# Shaping an antibody to the loops of a cupin-like protein

The surface covered by this antibody consisted mostly of loops, bordered by a few strand residues and a small patch of helix. It belonged to a ChrR Cupin-like domain-containing protein from Bacillales, of which the sequence shown may be one domain. All structures and binding effects described here came from computation, not from measurement.

Target sequence: MTRPEIEFTHFEEFEAEQIPGSTKGRTQRVISKDEETGDFVRVSEFPPGVDTSEEGVQVHDYWEELYIIEGSVIDLELNKEFTAGMVASRPPGMKHGPWKSPNGCKMFEVVYYK

Starting antibody Fv: VH: QVQLVQSGAEVKKPGSSVKVSCKASGGAFRRRVISWVRQAPGQGLEWMGWISFVIQITNYAQKFQGRVIITADESSNTAYMELNSLKSEDTAVYYCAKLEHEPGLPSPFYNLLALDIWGQGTMVTVSS VL: DIVLTQTPLSLPVSLGDQASISCRSSQSLLYDDGNTYLHWYLQKPGQSPKLLIYKASKRASGVPDRFSGSGSGTDFTLKISRVEAEDLGVYFCSQSIHKSPITFGAGTKLELK

Folding the sequences together gives this model.
């Protein structure tokens, strides 16, 4: 098993990197990753002013669990703002986005494949 | 390690159809997306399209739009490529290939992925 | 569609030689996420293609370090530092940049003199 033990560690100690495929400056800090399955845990950020309209509505083949740590995102299809403390649980095939985040947003995310 | 095993060679007449199967077995098949690529004798490689098993969406190359139907049966881990209205220039080896696994990548970006595991190929010969 | 032009089309070598294969793209393959979406495949005689290099310079699992990829934008090179008999075959470059159909170069045949 390749995943290390990680006790409470401030998430900013993990290196920020650009999210693959994203063109809008969104970043992630991968906390833990299973190299065999591709399951991972990350903190992701929308920098202030992000607009992902050009990426369109997204659909993916994995489960995604989310908690908004701070800030907010606006779902442009639903025309609804989601703010800190809110959670989402997205099964494969669930449509979501595109997004705006005028003031930025940080999220805790768990991605897994069943 | 995932393996892709394709159905056997076929000889077809012009105007007919062919359906090639591609079964994934062994190992973890996490990125359940299969692409189809063909290679005519003495020629290069030509991408035809892909399908996601899990979310059941397809993307076809414009050249084949209307003639190709790609399907997937998640329960048997088998993808199929059907090519209709066959012509002699459709004589080729048809390969299935698995997209590389990029964790967290949503479907609009699947085209970005390389083809990391290939099936053995299926020769389809179209002649009168 | 993005056209990939490979040179040379045929590359005769002796075992132990260094080999260099070029791929030029009609459009930049650098994507806004900072990645370059050019890949290299080897098709040995009678076999299906095998991924060697992805995203211009990253070796696929199990690929020996004598293979290296380089380049950016539109001009790319695959190098083999010391050709071995198992390296003979046809090398294809491929691009997979977002919103374009996947295309392949015509191939470079690496063969013994």
């Amino acid at each position: 098993m390749t995943r290390p033990e990680i006790e409470f560690t401030h998430f900013e100690e993990f290196e920020a990197e650009q999210i693959p495929g994203s063109t809008k400056g969104r970043t992630q800090r991968v906390i833990s990753k299973d190299e065999e399955t591709g399951d991972f845990v990350r903190v992701s950020e929308f920098p202030p002013g992000v607009d992902t309209s050009e990426e369109g509505v997204q659909v993916h083949d994995y489960w995604e669990e989310l908690y908004i740590i701070e800030g907010s995102v606006i779902d442009l299809e639903l025309n609804k703002e989601f703010t800190a403390g809110m959670v989402a649980s997205r099964p494969p095939g669930m449509k979501h986005g595109p997004w705006k985040s005028p003031n930025g947003c940080k999220m805790f995310e768990v991605v897994y494949y069943k | 390690q995932v393996q892709l095993v394709q159905s056997g060679a076929e000889v077809k007449k012009p105007g007919s159809s062919v359906k090639v199967s591609c079964k994934a077995s062994g190992g973890a098949f996490r990125r359940r997306v299969i692409s189809w690529v063909r290679q005519a004798p003495g020629q290069g490689l030509e991408w035809m399209g892909w399908i996601s098993f899990v979310i059941q969406i397809t993307n076809y190359a414009q050249k084949f739009q209307g003639r190709v139907i790609i399907t997937a049966d998640e329960s048997s881990n088998t993808a199929y490529m059907e090519l209709n209205s066959l012509k002699s220039e459709d004589t080729a080896v048809y390969y299935c290939a698995k997209l590389e696994h990029e964790p967290g990548l949503p479907s609009p970006f699947y085209n970005l992925l390389a083809l990391d595991i290939w099936g053995q190929g299926t020769m389809v010969t179209v002649s009168s | 569609d993005i056209v990939l032009t490979q040179t040379p089309l045929s590359l005769p070598v002796s075992l132990g030689d260094q080999a260099s294969i070029s791929c030029r793209s009609s459009q930049s393959l650098l994507y806004d996420d900072g990645n370059t979406y050019l890949h290299w495949y080897l098709q040995k005689p009678g076999q299906s293609p095998k991924l060697l290099i992805y995203k211009a310079s990253k070796r696929a699992s199990g690929v020996p370090d004598r293979f290296s990829g380089s380049g950016s934008g539109t001009d790319f090179t695959l190098k083999i530092s010391r050709v071995e008999a198992e390296d003979l075959g046809v090398y294809f470059c491929s691009q997979s940049i977002h919103k374009s159909p996947i295309t392949f170069g015509a191939g470079t045949k690496l063969e013994l003199k």

The prefixes H: and L: mark the antibody's heavy and light chains, and residues without a prefix belong to the target. Numbering is sequential along each chain and follows no antibody scheme.

In the starting model, CDR-H3 reached across the site, from P20 and G21 to the Q58–Y62 loop, G38, F40 and Y113. CDR-H2 lay against D61 and P92, CDR-H1 met T37 and D61, and CDR-L1 touched Q18, G21 and T23. Each trial was built on, and compared with, the best design so far, called the reference.

## 1. Positions H:106 and H:107

Two CDR-H3 replacements, P to D at position H:106 and S to A at position H:107, were together predicted to be helpful. The proline had rested against Q58. Aspartate kept that contact, reached H60 and formed a hydrogen bond with Y62, which a proline side chain cannot do. Alanine gave up the serine's side-chain hydrogen bond to V59, but packed against that residue and preserved the bond between their backbones. L:D33 also gained contact with P20.

Pairing a carboxylate with the Y62 hydroxyl may have supplied the gain, although neither replacement was tested alone. Both entered the reference.

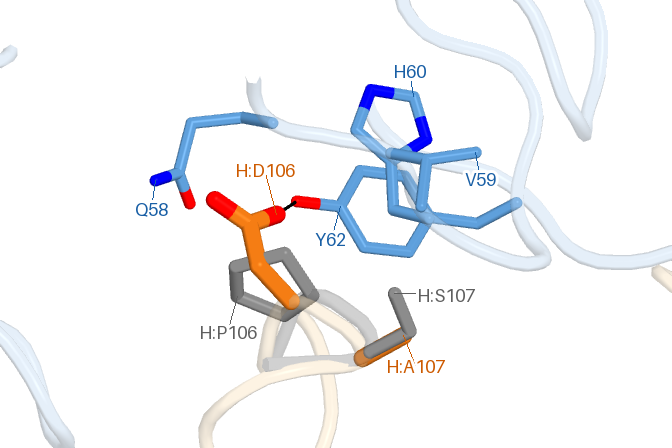
P to D at H:106 and S to A at H:107 are shown beside Q58, V59, H60 and Y62, with old side chains gray, new ones orange and target residues blue. Each close-up shows one of several predicted models, with close polar atoms joined by dashes; only those that persist from model to model count as bonds in the text.

## 2. Positions H:104 and H:105

Changing G to S at position H:104 and L to F at position H:105 was predicted to be very harmful. The glycine backbone had hydrogen-bonded to Y62 and Y113, whereas serine only grazed P20, G21 and H60. Phenylalanine left the leucine's place on P20 for R26 and Q58. The H:D106 bond to Y62 vanished too, as did the contacts of H:P103 with G38 and H:V54 with D61.

This part of CDR-H3 seemed to have been reseated, perhaps because it needed glycine's backbone freedom or could not house the larger ring. The pair was discarded.

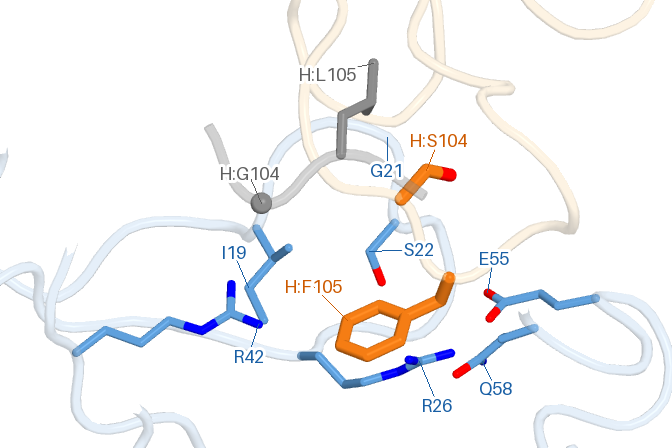
G to S at H:104 and L to F at H:105 appear near G21, R26 and Q58, with the old binder laid onto the new pose.

## 3. Position H:112

The replacement of L to F at position H:112, later in CDR-H3, was predicted to be harmful. Leucine had brushed G21, but phenylalanine found no lasting partner on the target, and H:H101 lost its packing against Y113. The extra bulk may have disturbed the loop while offering little in return. Leucine stayed.

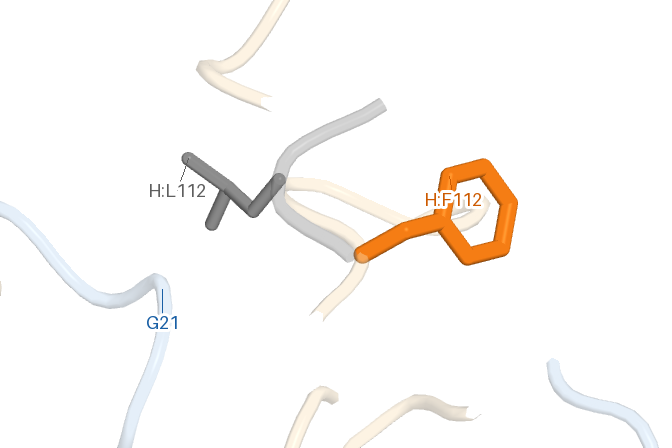
L to F at H:112 is shown with G21.

## 4. Position H:109

A harmful effect was predicted for F to E at position H:109. The CDR-H3 phenylalanine had spanned G21 and the helical residue E55. Glutamate held only G21, although H:P103 picked up K33. The loss of a broad ring probably mattered, and an acid was a poor chemical match for E55. The reference was unchanged.

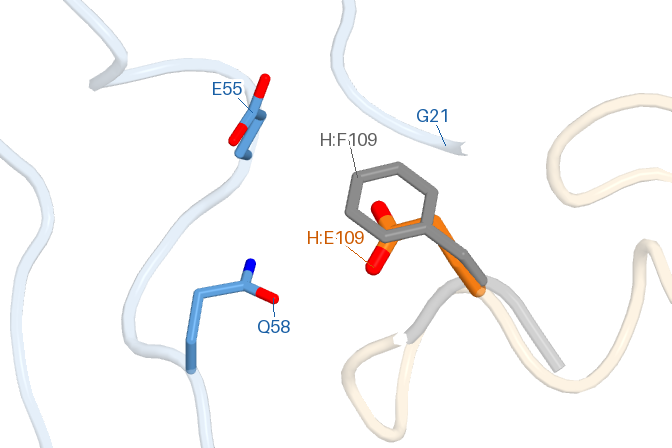
F to E at H:109 is shown with G21, E55 and Q58.

## 5. Position L:31

In CDR-L1, Y to L at position L:31 was predicted to be harmful. Tyrosine had lain against both G21 and T23, while leucine reached only T23, and L:D33 slipped away from P20. Glycine leaves its backbone exposed, and a long, flat side chain plausibly covered it better than a short, branched one. Tyrosine was retained.

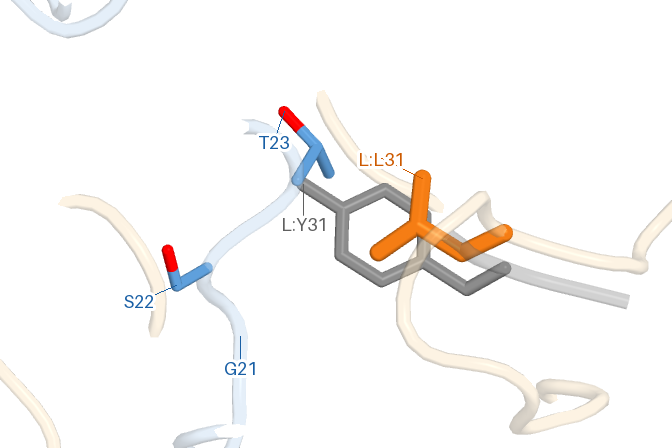
Y to L at L:31 is shown beside G21, S22 and T23.

## 6. Positions H:109 and H:112

Combining F to N at position H:109 with L to F at position H:112 was predicted to be harmful. Asparagine lost E55 and scarcely reached G21. This time H:F112 did settle against G21, but H:H101 again lost Y113, and H:V54 lost D61.

Since a neutral residue also let go of E55, charge repulsion was probably not the whole explanation for trial 4. A ring at H:112 did not appear to stand in for the one at H:109, and neither replacement was kept.

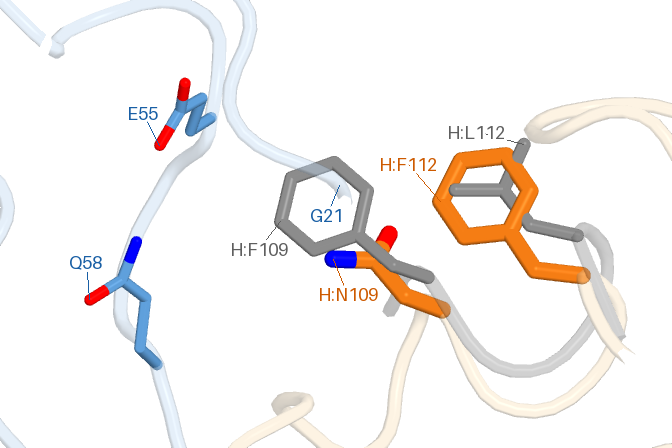
F to N at H:109 and L to F at H:112 are shown with G21, E55 and Q58.

## 7. Position H:52

In CDR-H2, S to H at position H:52 was predicted to be harmful. Serine had made only glancing contact with D61, whereas histidine packed against it and formed a hydrogen bond. However, H:V54 came away from D61, H:I55 came away from P92, and L:D32 lost its backbone bond to Q18. The imidazole may have been too bulky to fit without displacing its neighbours. Serine remained in the reference.

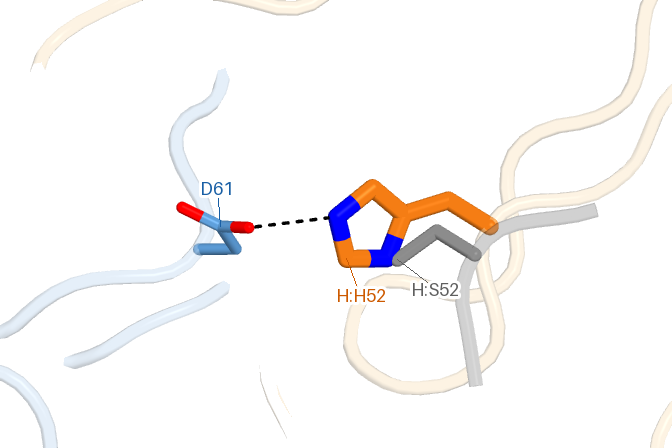
S to H at H:52 is shown next to D61.

## 8. Positions H:103 and H:109

The prediction for P to G at position H:103, together with F to L at position H:109, was that the pair would be harmful. Proline had packed on the strand residues G38 and F40, while glycine merely skimmed F40 and Y113. Leucine kept G21 but not E55. H:D106 traded its hydrogen bond with Y62 for one with Q58, and both H:H101 and H:G104 lost their hold on Y113.

Removing proline's rigidity could have loosened the loop, though the shorter reach at H:109 may also have contributed. Both replacements were dropped.

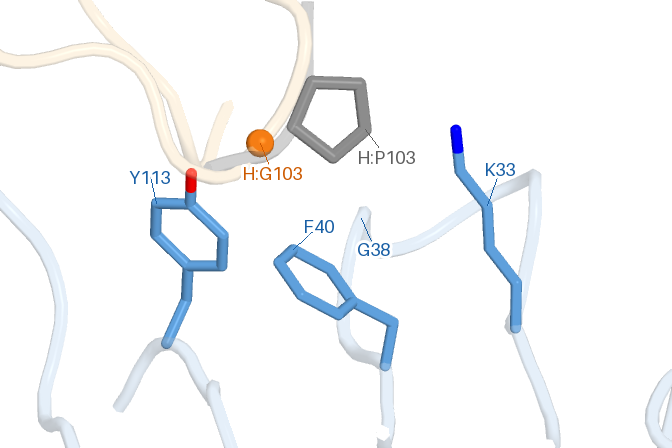
P to G at H:103 is shown among K33, G38, F40 and Y113.

## 9. Positions H:109 and L:31

Pairing F to L at position H:109 with Y to F at position L:31 was predicted to be harmful. Leucine again touched G21 and missed E55, whereas the light-chain phenylalanine preserved the tyrosine's contacts with G21 and T23. H:D106 gained a hydrogen bond to Q58, and H:L105 lost P20.

The contacts suggested that greasiness alone was insufficient at H:109, but a cost from removing the tyrosine hydroxyl could not be excluded. The reference stood.

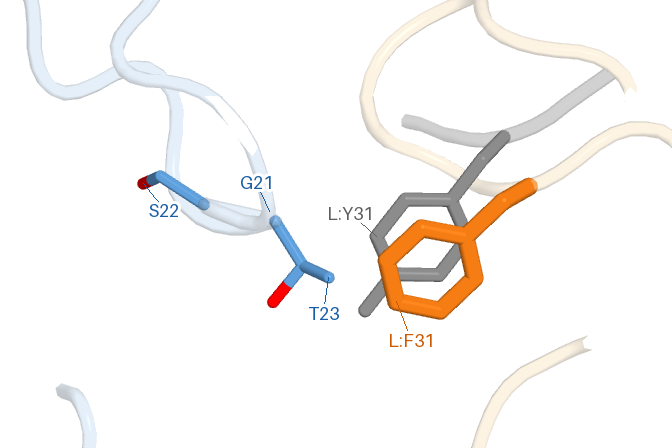
Y to F at L:31 is shown beside G21, S22 and T23.

## 10. Position H:103

On its own, P to F at position H:103 was predicted to be harmful. Phenylalanine kept the proline's partners, G38 and F40, added K33 and E35, and bonded through its backbone to Q28. H:D106 also formed a hydrogen bond with H60. Yet the adjacent H:G104 lost its backbone bonds to both Y62 and Y113, and L:D33 left P20. The wider contact apparently came at the expense of the loop's seating, so proline was kept.

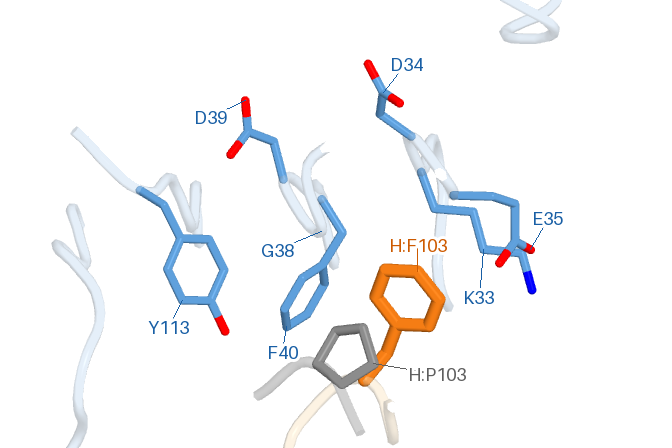
P to F at H:103 is shown with nearby residues including K33, E35, G38, F40 and Y113.

## 11. Position H:102

Exchanging E to P at position H:102 was predicted to be harmful. Glutamate had leaned on P20, which proline hardly reached. The following H:P103 lost G38, and Y113 lost both its packing with H:H101 and its hydrogen bond with H:G104. Consecutive prolines restrict a backbone tightly and may have forced an unsuitable shape on this stretch of CDR-H3. The replacement was not adopted.

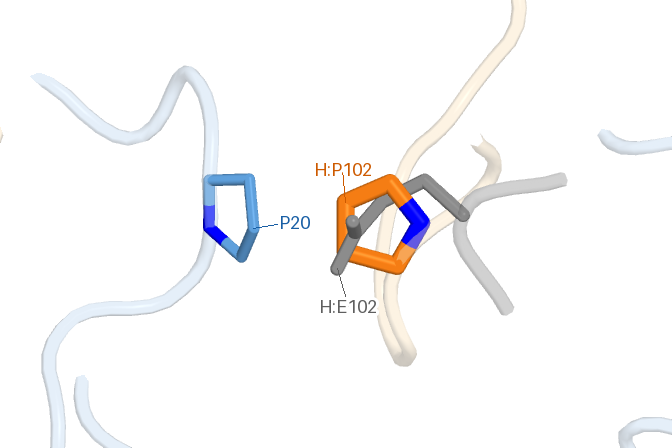
E to P at H:102 is shown next to P20.

## 12. Position H:52

The change of S to D at position H:52 was predicted to be helpful. Where serine had only grazed D61, aspartate packed against it, bringing two negative charges close together. In the light chain, L:Y31 lost G21, L:D32 lost its bond to Q18, and L:D33 lost P20.

These contacts did not explain the gain. Unlike histidine, the smaller aspartate left the packing of H:V54 and H:I55 intact, which might account for the difference between those two variants. It was carried into the reference.

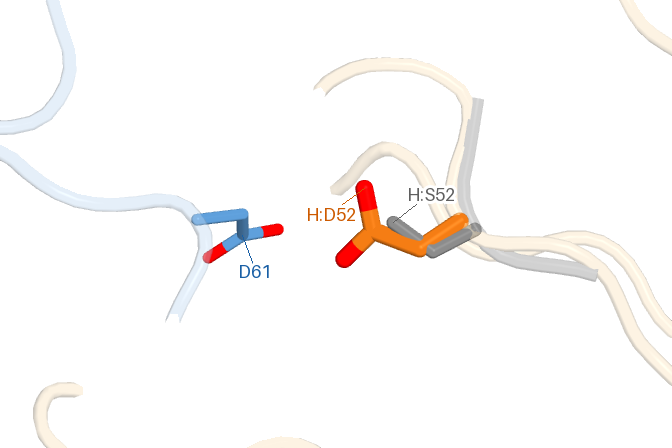
S to D at H:52 is shown next to D61.

## 13. Position H:103

Substituting P to H at position H:103 was predicted to be strongly harmful. In the updated reference, proline packed against K33, G38 and F40. Histidine retained these and added a hydrogen bond to the G38 backbone, while H:R30 reached Y113 and L:Y31 and L:D33 engaged G21. However, H:I55 lost G93, and H:G104 lost its bond to Y113.

That bond had disappeared in every variant at H:103, suggesting that proline held the neighbouring backbone in place, although the contacts did not account for the size of this penalty. Proline stayed.

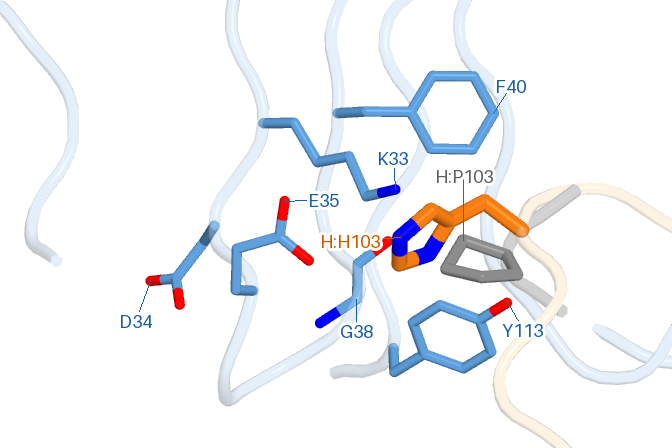
P to H at H:103 is shown with nearby residues including K33, G38, F40 and Y113.

## 14. Positions H:108 and L:97

Together, P to I at position H:108 and I to L at position L:97 were predicted to be helpful. The proline had sat loosely beside V57, Q58 and V59, whereas isoleucine packed against E55. Its neighbour H:F109 gained S22, while H:D106 lost H60. Position L:97, in CDR-L3, had no persistent target contact with either side chain.

Isoleucine may have covered the nonpolar stem of E55, making it the likelier contributor, but the effects were not separated. Both replacements joined the reference.

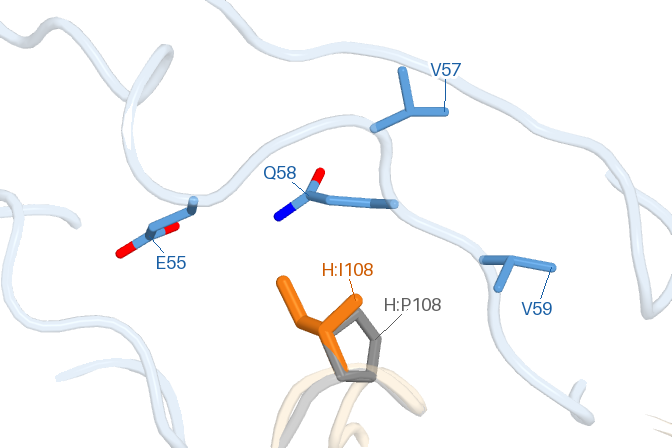
P to I at H:108 is shown with E55, V57, Q58 and V59.

## 15. Positions L:56 and L:58

Two CDR-L2 replacements, A to V at position L:56 and K to N at position L:58, were predicted to be harmless, leaving the design about level with the reference. Neither position engaged the target consistently before or after, which probably explained why added bulk and a lost charge mattered so little. They were not carried forward.

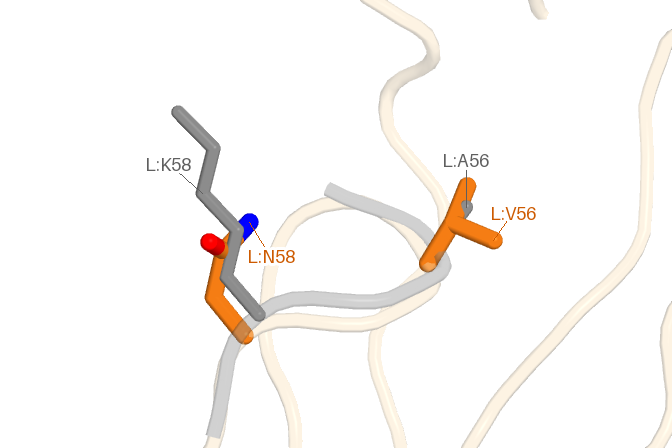
A to V at L:56 and K to N at L:58 are shown, with no target residue close enough to be drawn.

## 16. Positions H:106 and L:32

Making D to Y at position H:106 along with D to T at position L:32 was predicted to be harmful. In this reference, H:D106 hydrogen-bonded to both Q58 and Y62. Tyrosine packed against Q58 and H60 but made neither bond. At L:32, threonine touched T23 just as aspartate had.

The clearer loss was thus at H:106, where a compact hydrogen-bond acceptor seemed to suit the polar surroundings, though L:32 could have shared the blame. Both aspartates were retained.

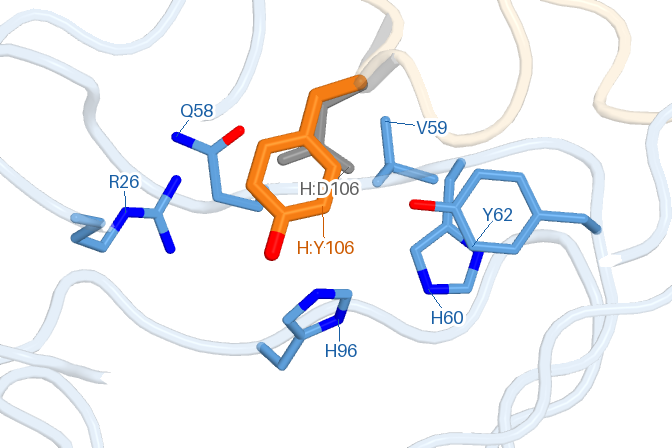
D to Y at H:106 is shown with nearby residues including Q58, V59, H60 and Y62.

## 17. Position H:54

In CDR-H2, V to T at position H:54 was predicted to be harmless, with no appreciable gain either. Threonine has nearly the same branched shape as valine and packed against the same D61 and P92. Shape seemed to matter more than polarity here. The reference kept valine.

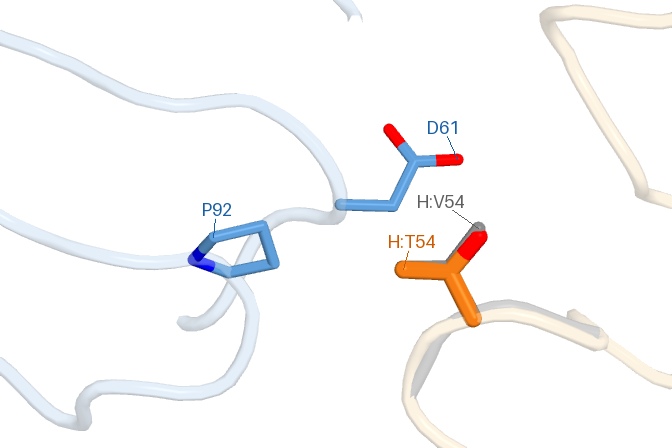
V to T at H:54 is shown beside D61 and P92.

## The resulting design

The best design overall came from trial 14 and carried H:D52, H:D106, H:A107, H:I108 and L:L97. It was predicted to be far better than the starting antibody, and its interface was modelled with confidence.

Final antibody Fv: VH: QVQLVQSGAEVKKPGSSVKVSCKASGGAFRRRVISWVRQAPGQGLEWMGWIDFVIQITNYAQKFQGRVIITADESSNTAYMELNSLKSEDTAVYYCAKLEHEPGLDAIFYNLLALDIWGQGTMVTVSS VL: DIVLTQTPLSLPVSLGDQASISCRSSQSLLYDDGNTYLHWYLQKPGQSPKLLIYKASKRASGVPDRFSGSGSGTDFTLKISRVEAEDLGVYFCSQSLHKSPITFGAGTKLELK

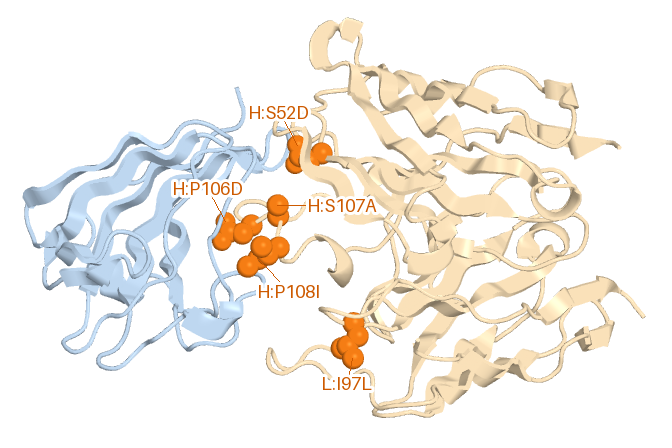
The whole final complex is shown with the target pale blue, the binder pale orange and the side chains that differ from the start as orange spheres.

## What the target wanted from a binder

The predictions favored a precisely seated CDR-H3. Rigid proline at H:103 lay against K33, G38 and F40, and glycine at H:104 offered its backbone to Y62 and Y113, with H:E102 and H:L105 resting on P20. The preferred models had a short acceptor at H:106 for Q58 and Y62, a small residue at H:107 against V59, a branched nonpolar side chain at H:108 on E55, and an aromatic ring at H:109 spanning G21, S22 and E55. Several of these preferences rested on paired replacements.

Around that core, the predictions favored tyrosine at L:31 beside G21 and T23, and a compact branched residue at H:54 against D61 and P92. Aspartate was preferred at H:52, despite the like charge on D61.

They argued against bulky rings at H:52 or H:112, proline at H:102, and giving up H:P103 or H:F109. Above all, new contacts were not predicted to pay when they came with the loss of the backbone hydrogen bond from H:G104 to Y113.